Side-chain replacements in an antibody Fv directed at a putative quinol monooxygenase

The target was a putative quinol monooxygenase from Propionivibrio sp., with the sequence: MYVVTVHFQVKPEHVADFQAAMLINARSSVEKEPGCRRFDVTVDEKDPAHFFLFEVYDDEAAFQKHMTMDHFATVNRVIEPFILDKRFAMFHMVS

The starting Fv, numbered sequentially along VH and along VL, was: VH: EVQLQQSGPELVQPGASVKISCKTSGYTFTDYLIHWVKQSHGKSLEWIGGIDPGDDYTSYKQSFKDKATLTVDKSSSTAYMELNSLTSEDSAVYYCATNMLLYWGQGTLVTVSA VL: DILLTQSPAILSVSPGERVSFSCRASQSVGIALHWFQQRINGSPRLLIEYVRKLESGIPSRFSGSGSGTDFTLTINSVESEDIADYYCQQNQGRPYTFGSGTKLEIK

The two are predicted to dock like this:
Amino acid sequence: MYVVTVHFQVKPEHVADFQAAMLINARSSVEKEPGCRRFDVTVDEKDPAHFFLFEVYDDEAAFQKHMTMDHFATVNRVIEPFILDKRFAMFHMVS
Amino acid sequence: EVQLQQSGPELVQPGASVKISCKTSGYTFTDYLIHWVKQSHGKSLEWIGGIDPGDDYTSYKQSFKDKATLTVDKSSSTAYMELNSLTSEDSAVYYCATNMLLYWGQGTLVTVSA
Amino acid sequence: DILLTQSPAILSVSPGERVSFSCRASQSVGIALHWFQQRINGSPRLLIEYVRKLESGIPSRFSGSGSGTDFTLTINSVESEDIADYYCQQNQGRPYTFGSGTKLEIK
């Protein structure tokens, strides 16, 4: 399986806005994409403005399809004013 | 229809300042960042910085922190970039863009006479 | 700052040929890599966001691929309207940066 992680540093005054937008994206990804197995939205226990996303796809092709979805495009444009930083990383699951 | 209309060309002397405007229409002004981009003749594009019109939060590329000042006027849905202490190296076309660089202004040519 | 290096600087091809534009990042940008077209006297135009998502109104002859540090923009059959400069751009980290550009010429 193919794993994608994302770290977001969010403006403190926009944490609720970011969370709401990202939860819509997470739900849409799992519901509309057969190849999206998991989409977890987590917040750092020590920094309420730091979010960590853990996404699991069947394979890289399933993630490539995710990147073409309308909900992917929508969330990234909506959150741009809310975020201070973002960092993507990709992994192959070994378990 | 989203539009970003920039102010006209500027011919200025070294040491002067210039203020470029970017008037927006066709969307809610506070929904997206306004980005500013420099393009020197025959060279690549260079991100200067961005401003959030909703809270005036700004970020700058380090090399522009003492050169550029980004502001907005919410009542007129207009963003501004002021460039100070101009030299010939500041001669370029300057663009504003919004919505993760989806919509661009037409560019403003700044020429600093040597 | 993340340096984006594009090669070659100039591509000269005949209409109908397949062409590829290379962009290499000095460090990983994940999937936060985007492609722009700029015609002579025009503003930059977003073609592809997040490596491979075509923007609305962009012809399907354009495609993107890659991840991490190595990315490619491809035109599978070049048309005369494709004469332009092409730039990659990253927004994983600030400052946002653009590649050096590749000029496409049609013979």

All structures described here, and every gain, loss or unchanged result, were estimated by computation rather than measured.

In the first step, VL R94I was predicted to spare affinity for the target. VL Arg94 had formed a hydrogen bond with the backbone of target Leu84, whereas isoleucine made no persistent contact. That bond apparently contributed little, and the starting design remained the reference.

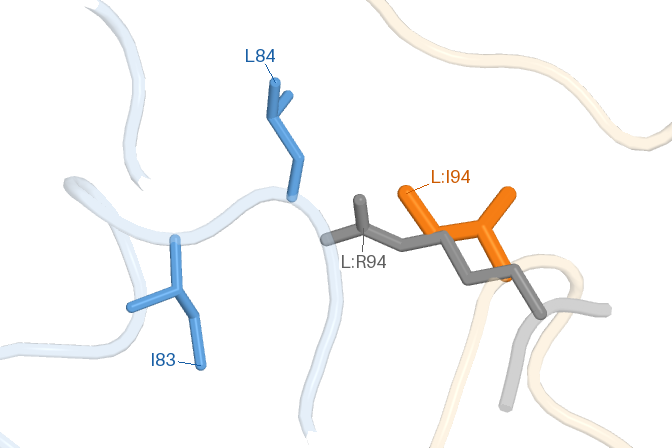
VL R94I near target Ile83 and Leu84, with the old side chain in gray, the new one in orange and target residues in blue. The close-ups each come from a single predicted structure, whose polar contacts are dashed; the discussion ignores those that don't recur across predictions.

VH L33S was computed to be highly unfavorable for binding. VH Leu33, in CDR-H1, had rested against target Glu80 and Pro81, and with serine the complex could not be modelled reliably. Serine may have been too small to fill this space.

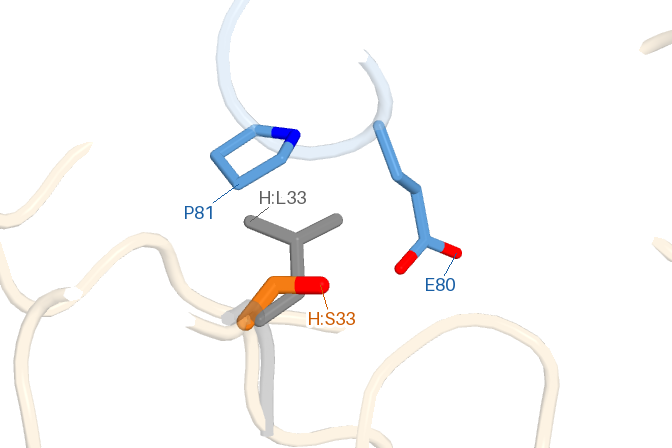
VH L33S beside target Glu80 and Pro81, with the variant superimposed on the earlier pose.

With VL Y96R, predicted binding went down sharply. VL Tyr96, in CDR-L3, had only grazed target Glu80, and the variant had no dependable binding geometry. So slight a contact did not explain the loss, although an aromatic residue here may help to support the neighboring loops.

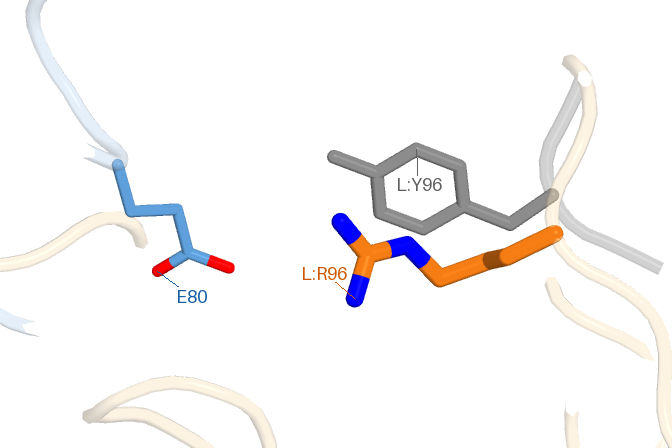
VL Y96R beside target Glu80.

VL Q92H left modelled affinity far below that of the reference. VL Gln92 had lain against target Arg87 and hydrogen-bonded to the backbone of Phe88. No reliable complex emerged with histidine, whose rigid ring perhaps fitted this target strand less well than a flexible amide.

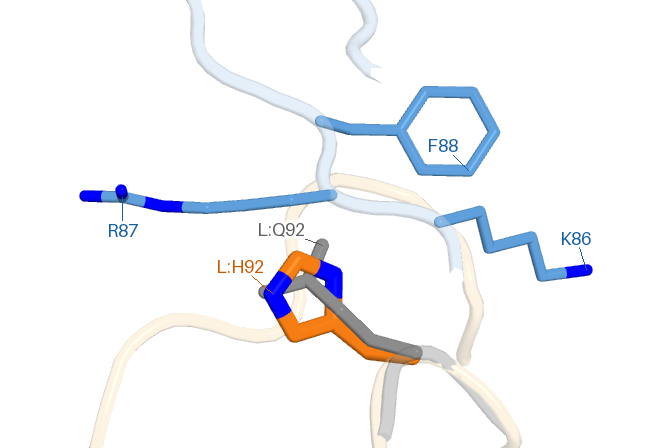
VL Q92H near target Lys86, Arg87 and Phe88, with the variant superimposed on the earlier pose.

The combination VH G54R + VL K53R + VL R94I boosted predicted affinity and became the reference. VH Gly54 had made no lasting contact, but arginine reached target Asp17 to form a salt bridge. VL Arg53 kept the lysine's contacts with target Thr68 and Ala73 and added a salt bridge to Asp70, while VL Ile94 merely brushed Leu84. The new charge pairs plausibly outweighed the loss of the VH Asp55 bridge to Lys11 and of the VL Gln92 contacts with Arg87 and Phe88. Since VL R94I alone had been neutral, the arginines were the likelier source of the gain, but their shares could not be separated.

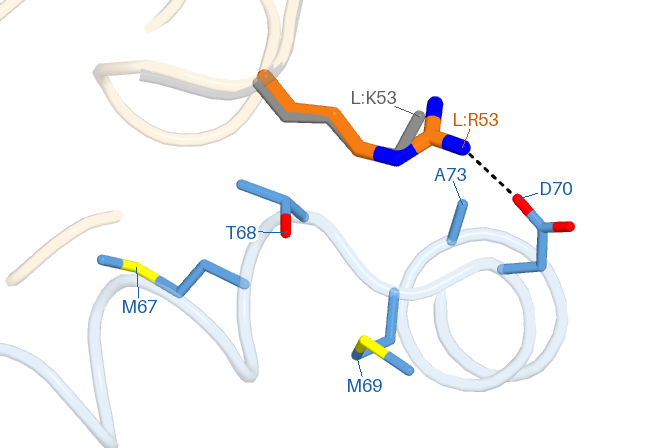
VL K53R among target Met67, Thr68, Met69, Asp70 and Ala73.

VL R52L was favorable for predicted binding and was carried into the reference. Both arginine and leucine at this CDR-L2 position lay against Gln64 and Met67 on a target helix, and VL Gln92 now regained its contact with Arg87. Leucine probably suited the methionine surface better, covering it without bringing a charge into the interface.

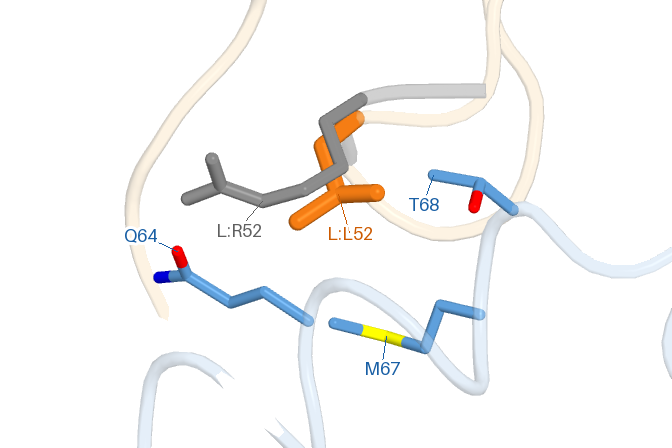
VL R52L beside target Gln64, Met67 and Thr68.

On introducing VH N99Y + VL I31F + VL Y50N, computed binding went down. VH Tyr99 stayed against target Arg77 and kept the backbone hydrogen bond, but lost the asparagine's side-chain bond. VL Phe31 retained Phe63 and Met67 from the hydrophobic patch that isoleucine had covered, giving up Phe72 and Phe88. VL Asn50 still touched Phe72 but lacked the tyrosine's contact with Asn76 and its hydrogen bond to Lys86. Elsewhere, VL Arg53 approached the like-charged Arg77, and the restored bridge from VH Asp55 to Lys11 evidently did not compensate. All three sites lost interactions, so no single replacement could be blamed.

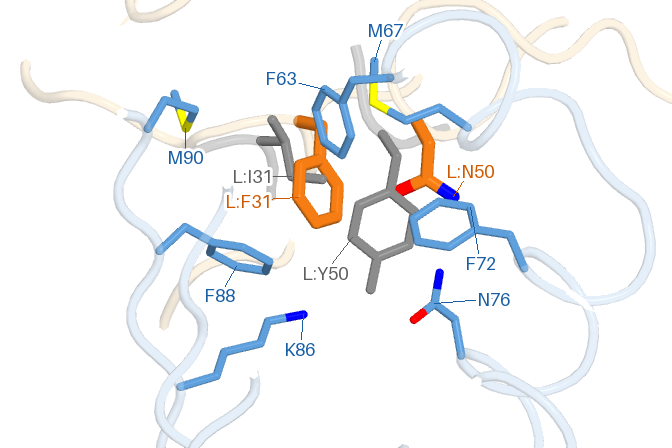
VL I31F + VL Y50N among target Phe63, Met67, Phe72, Asn76, Lys86, Phe88 and Met90.

Under VL L52N, modelled affinity was greatly diminished relative to the reference. Asparagine formed a hydrogen bond to the backbone of target Gln64 but surrendered the leucine's packing against Gln64 and Met67. A backbone bond between VL Gln92 and Lys86 also disappeared. The result suggested that nonpolar coverage of this helix was worth more than an added polar bond.

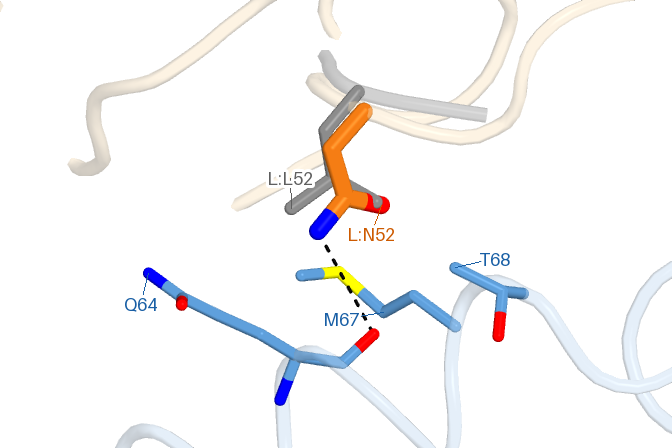
VL L52N beside target Gln64, Met67 and Thr68.

The VH L33I replacement was expected to spare affinity and was not adopted. Isoleucine met target Glu80 and Pro81 just as leucine had, consistent with their similar bulk. The backbone bonds from VH Met100 to Glu80 and from VL Gln92 to Lys86 lapsed without evident cost.

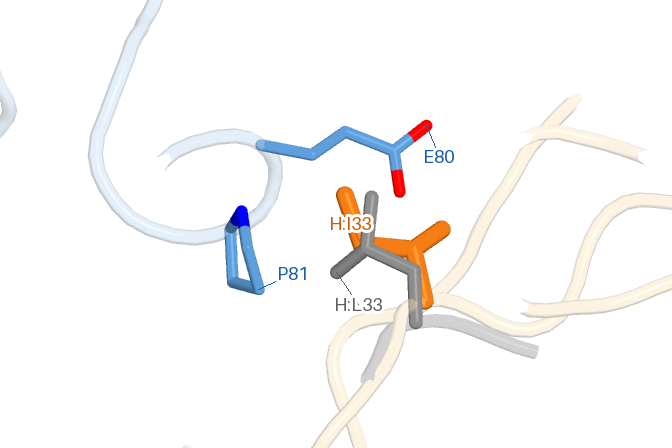
VH L33I beside target Glu80 and Pro81.

VH N99D was strongly unfavorable for predicted binding. VH Asn99, in CDR-H3, had held target Arg77 through packing and through both backbone and side-chain hydrogen bonds. Aspartate might have paired with that arginine, but it settled against the like-charged Glu80, and VH Tyr32 also lost touch with Arg77. Repulsion between the carboxylates probably disturbed a site that a neutral amide could occupy comfortably.

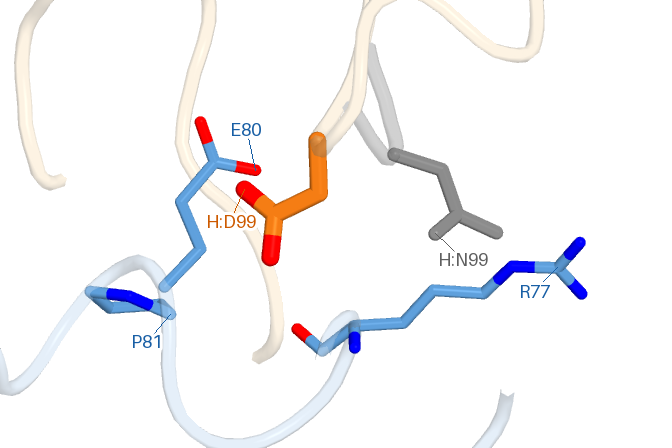
VH N99D near target Arg77, Glu80 and Pro81.

With VL Q92D, computed binding fell steeply. Glutamine had lain along target Arg87 and shared a backbone hydrogen bond with Lys86, whereas the shorter aspartate only skimmed Lys86 and Phe88. VL Tyr50 and VL Asn91 lost their hydrogen bonds to Lys86 as well, although VH Asp55 recovered its bridge to Lys11. Together with the histidine result, this suggested that the length and flexibility of glutamine mattered more than a charge complementary to the basic strand.

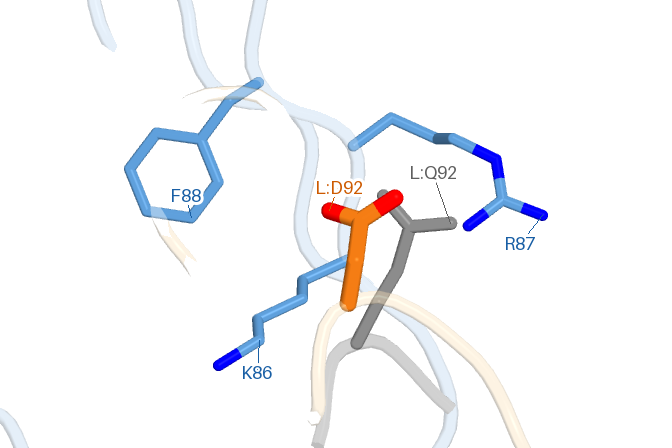
VL Q92D near target Lys86, Arg87 and Phe88.

VH L33T retained about the predicted affinity of the reference, which stayed unchanged. Threonine exchanged the packing against target Glu80 and Pro81 for a hydrogen bond to Glu80, while VH Met100 lost its backbone bond to that residue. Because serine also carries a hydroxyl yet had fared so poorly, the branched bulk shared by leucine, isoleucine and threonine seemed to be what this position required.

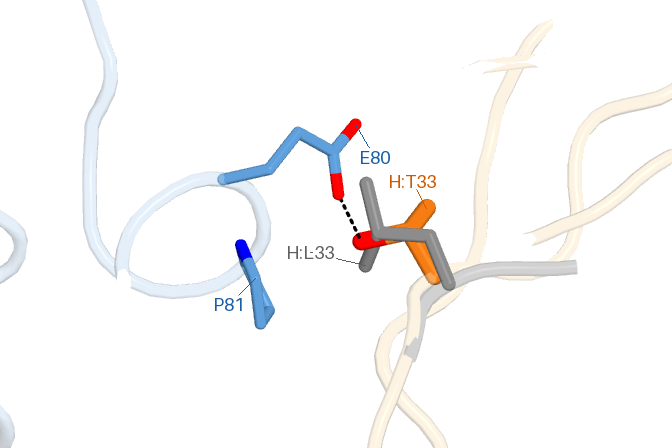
VH L33T beside target Glu80 and Pro81.

The VL I31V replacement likewise spared modelled affinity and was not kept. In CDR-L1, valine preserved the isoleucine's contacts with target Phe63, Met67 and Phe88, and touched Met90 in place of Phe72. The hydrophobic patch appeared to accept either branched aliphatic side chain.

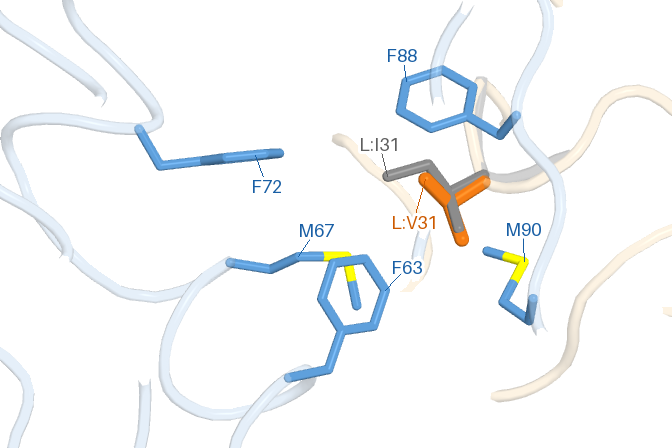
VL I31V among target Phe63, Met67, Phe72, Phe88 and Met90.

VH M100A was predicted to be very unfavorable for binding. VH Met100 had stretched across target Asn76, Arg77 and Glu80, with its backbone hydrogen-bonded to Glu80. With alanine the Fv adopted a different pose, in which this residue lay against Asp70. The long side chain had probably anchored CDR-H3 on the helix in a way that a methyl group could not.

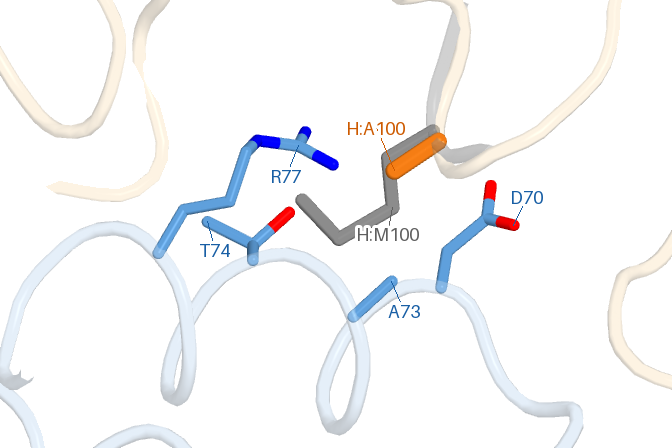
VH M100A near target Asp70, Ala73, Thr74 and Arg77, with the earlier binder superimposed on the new pose.

With VH D52Y, predicted binding went up, and the variant became the reference. VH Asp52, in CDR-H2, had formed a salt bridge with target Lys11. Tyrosine gave this up and nestled against His14, Pro81 and Phe82, while VH Asp55 gained a hydrogen bond to His14 and VL Arg53 lost one to the Met69 backbone. An aromatic face against these ring-bearing residues apparently offered more than the charge pair had.

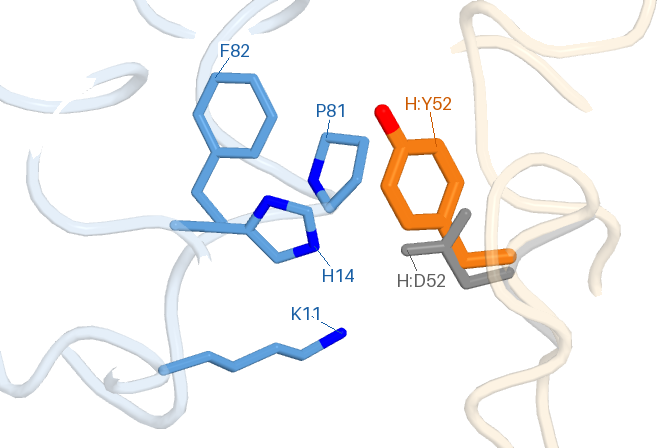
VH D52Y among target Lys11, His14, Pro81 and Phe82.

After VH Y52W + VL L52G + VL G93I, computed affinity stood far below that of the reference. VH Trp52 kept the tyrosine's contacts with target His14, Pro81 and Phe82. VL Gly52 abandoned Gln64 and Met67, and VL Ile93 made no lasting contact where glycine had lightly touched Leu84 and Asp85. VL Asn91 and VL Gln92 lost hydrogen bonds to Lys86, and VH Asp55 switched from His14 back to Lys11. Removing the leucine was a plausible cause, given the earlier asparagine result, but the three effects were not isolated.

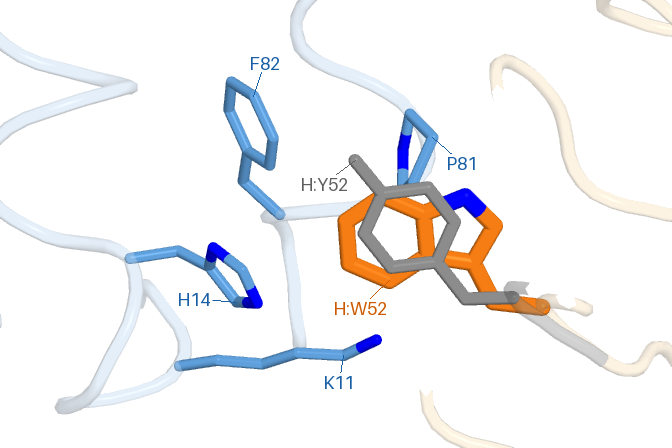
VH Y52W among target Lys11, His14, Pro81 and Phe82.

The best design was therefore the one carrying VH D52Y + VH G54R + VL R52L + VL K53R + VL R94I. It had a confidently modelled interface and was predicted to bind far better than the starting Fv.

Its sequence was: VH: EVQLQQSGPELVQPGASVKISCKTSGYTFTDYLIHWVKQSHGKSLEWIGGIYPRDDYTSYKQSFKDKATLTVDKSSSTAYMELNSLTSEDSAVYYCATNMLLYWGQGTLVTVSA VL: DILLTQSPAILSVSPGERVSFSCRASQSVGIALHWFQQRINGSPRLLIEYVLRLESGIPSRFSGSGSGTDFTLTINSVESEDIADYYCQQNQGIPYTFGSGTKLEIK

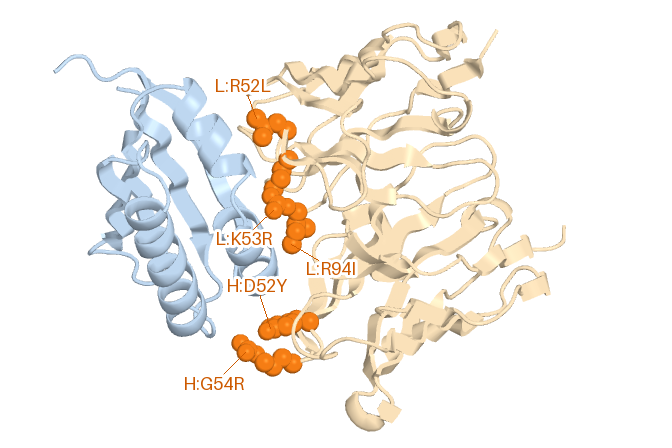
The complete final complex, with the target in pale blue, the Fv in pale orange and side chains that differ from the start as orange spheres.

Overall, the predictions favored a binder that held the target helix bearing Arg77 and Glu80 with a long side chain at VH 100 and a neutral amide at VH 99. Around these, VL Glu49 and VL Glu55 paired with Arg77, and VH His35 and VL Tyr96 hydrogen-bonded to Glu80. The target's nonpolar surfaces were best served by tyrosine at VH 52 against His14, Pro81 and Phe82, leucine at VL 52 against Met67, isoleucine or valine at VL 31 against Phe63 and Phe88, and a branched residue at VH 33. Glutamine at VL 92 suited the strand around Lys86 and Arg87, with VL Tyr50 bonding to Lys86 nearby. Arginines at VH 54 and VL 53, facing Asp17 and Asp70, were favored when introduced together.

The predictions disfavored very small side chains at VH 33 and VH 100, a carboxylate at VH 99 beside Glu80, a short polar residue at VL 52, histidine or aspartate at VL 92, and arginine at VL 96. The salt bridges to Lys11 and the hydrogen bond from VL 94 appeared dispensable.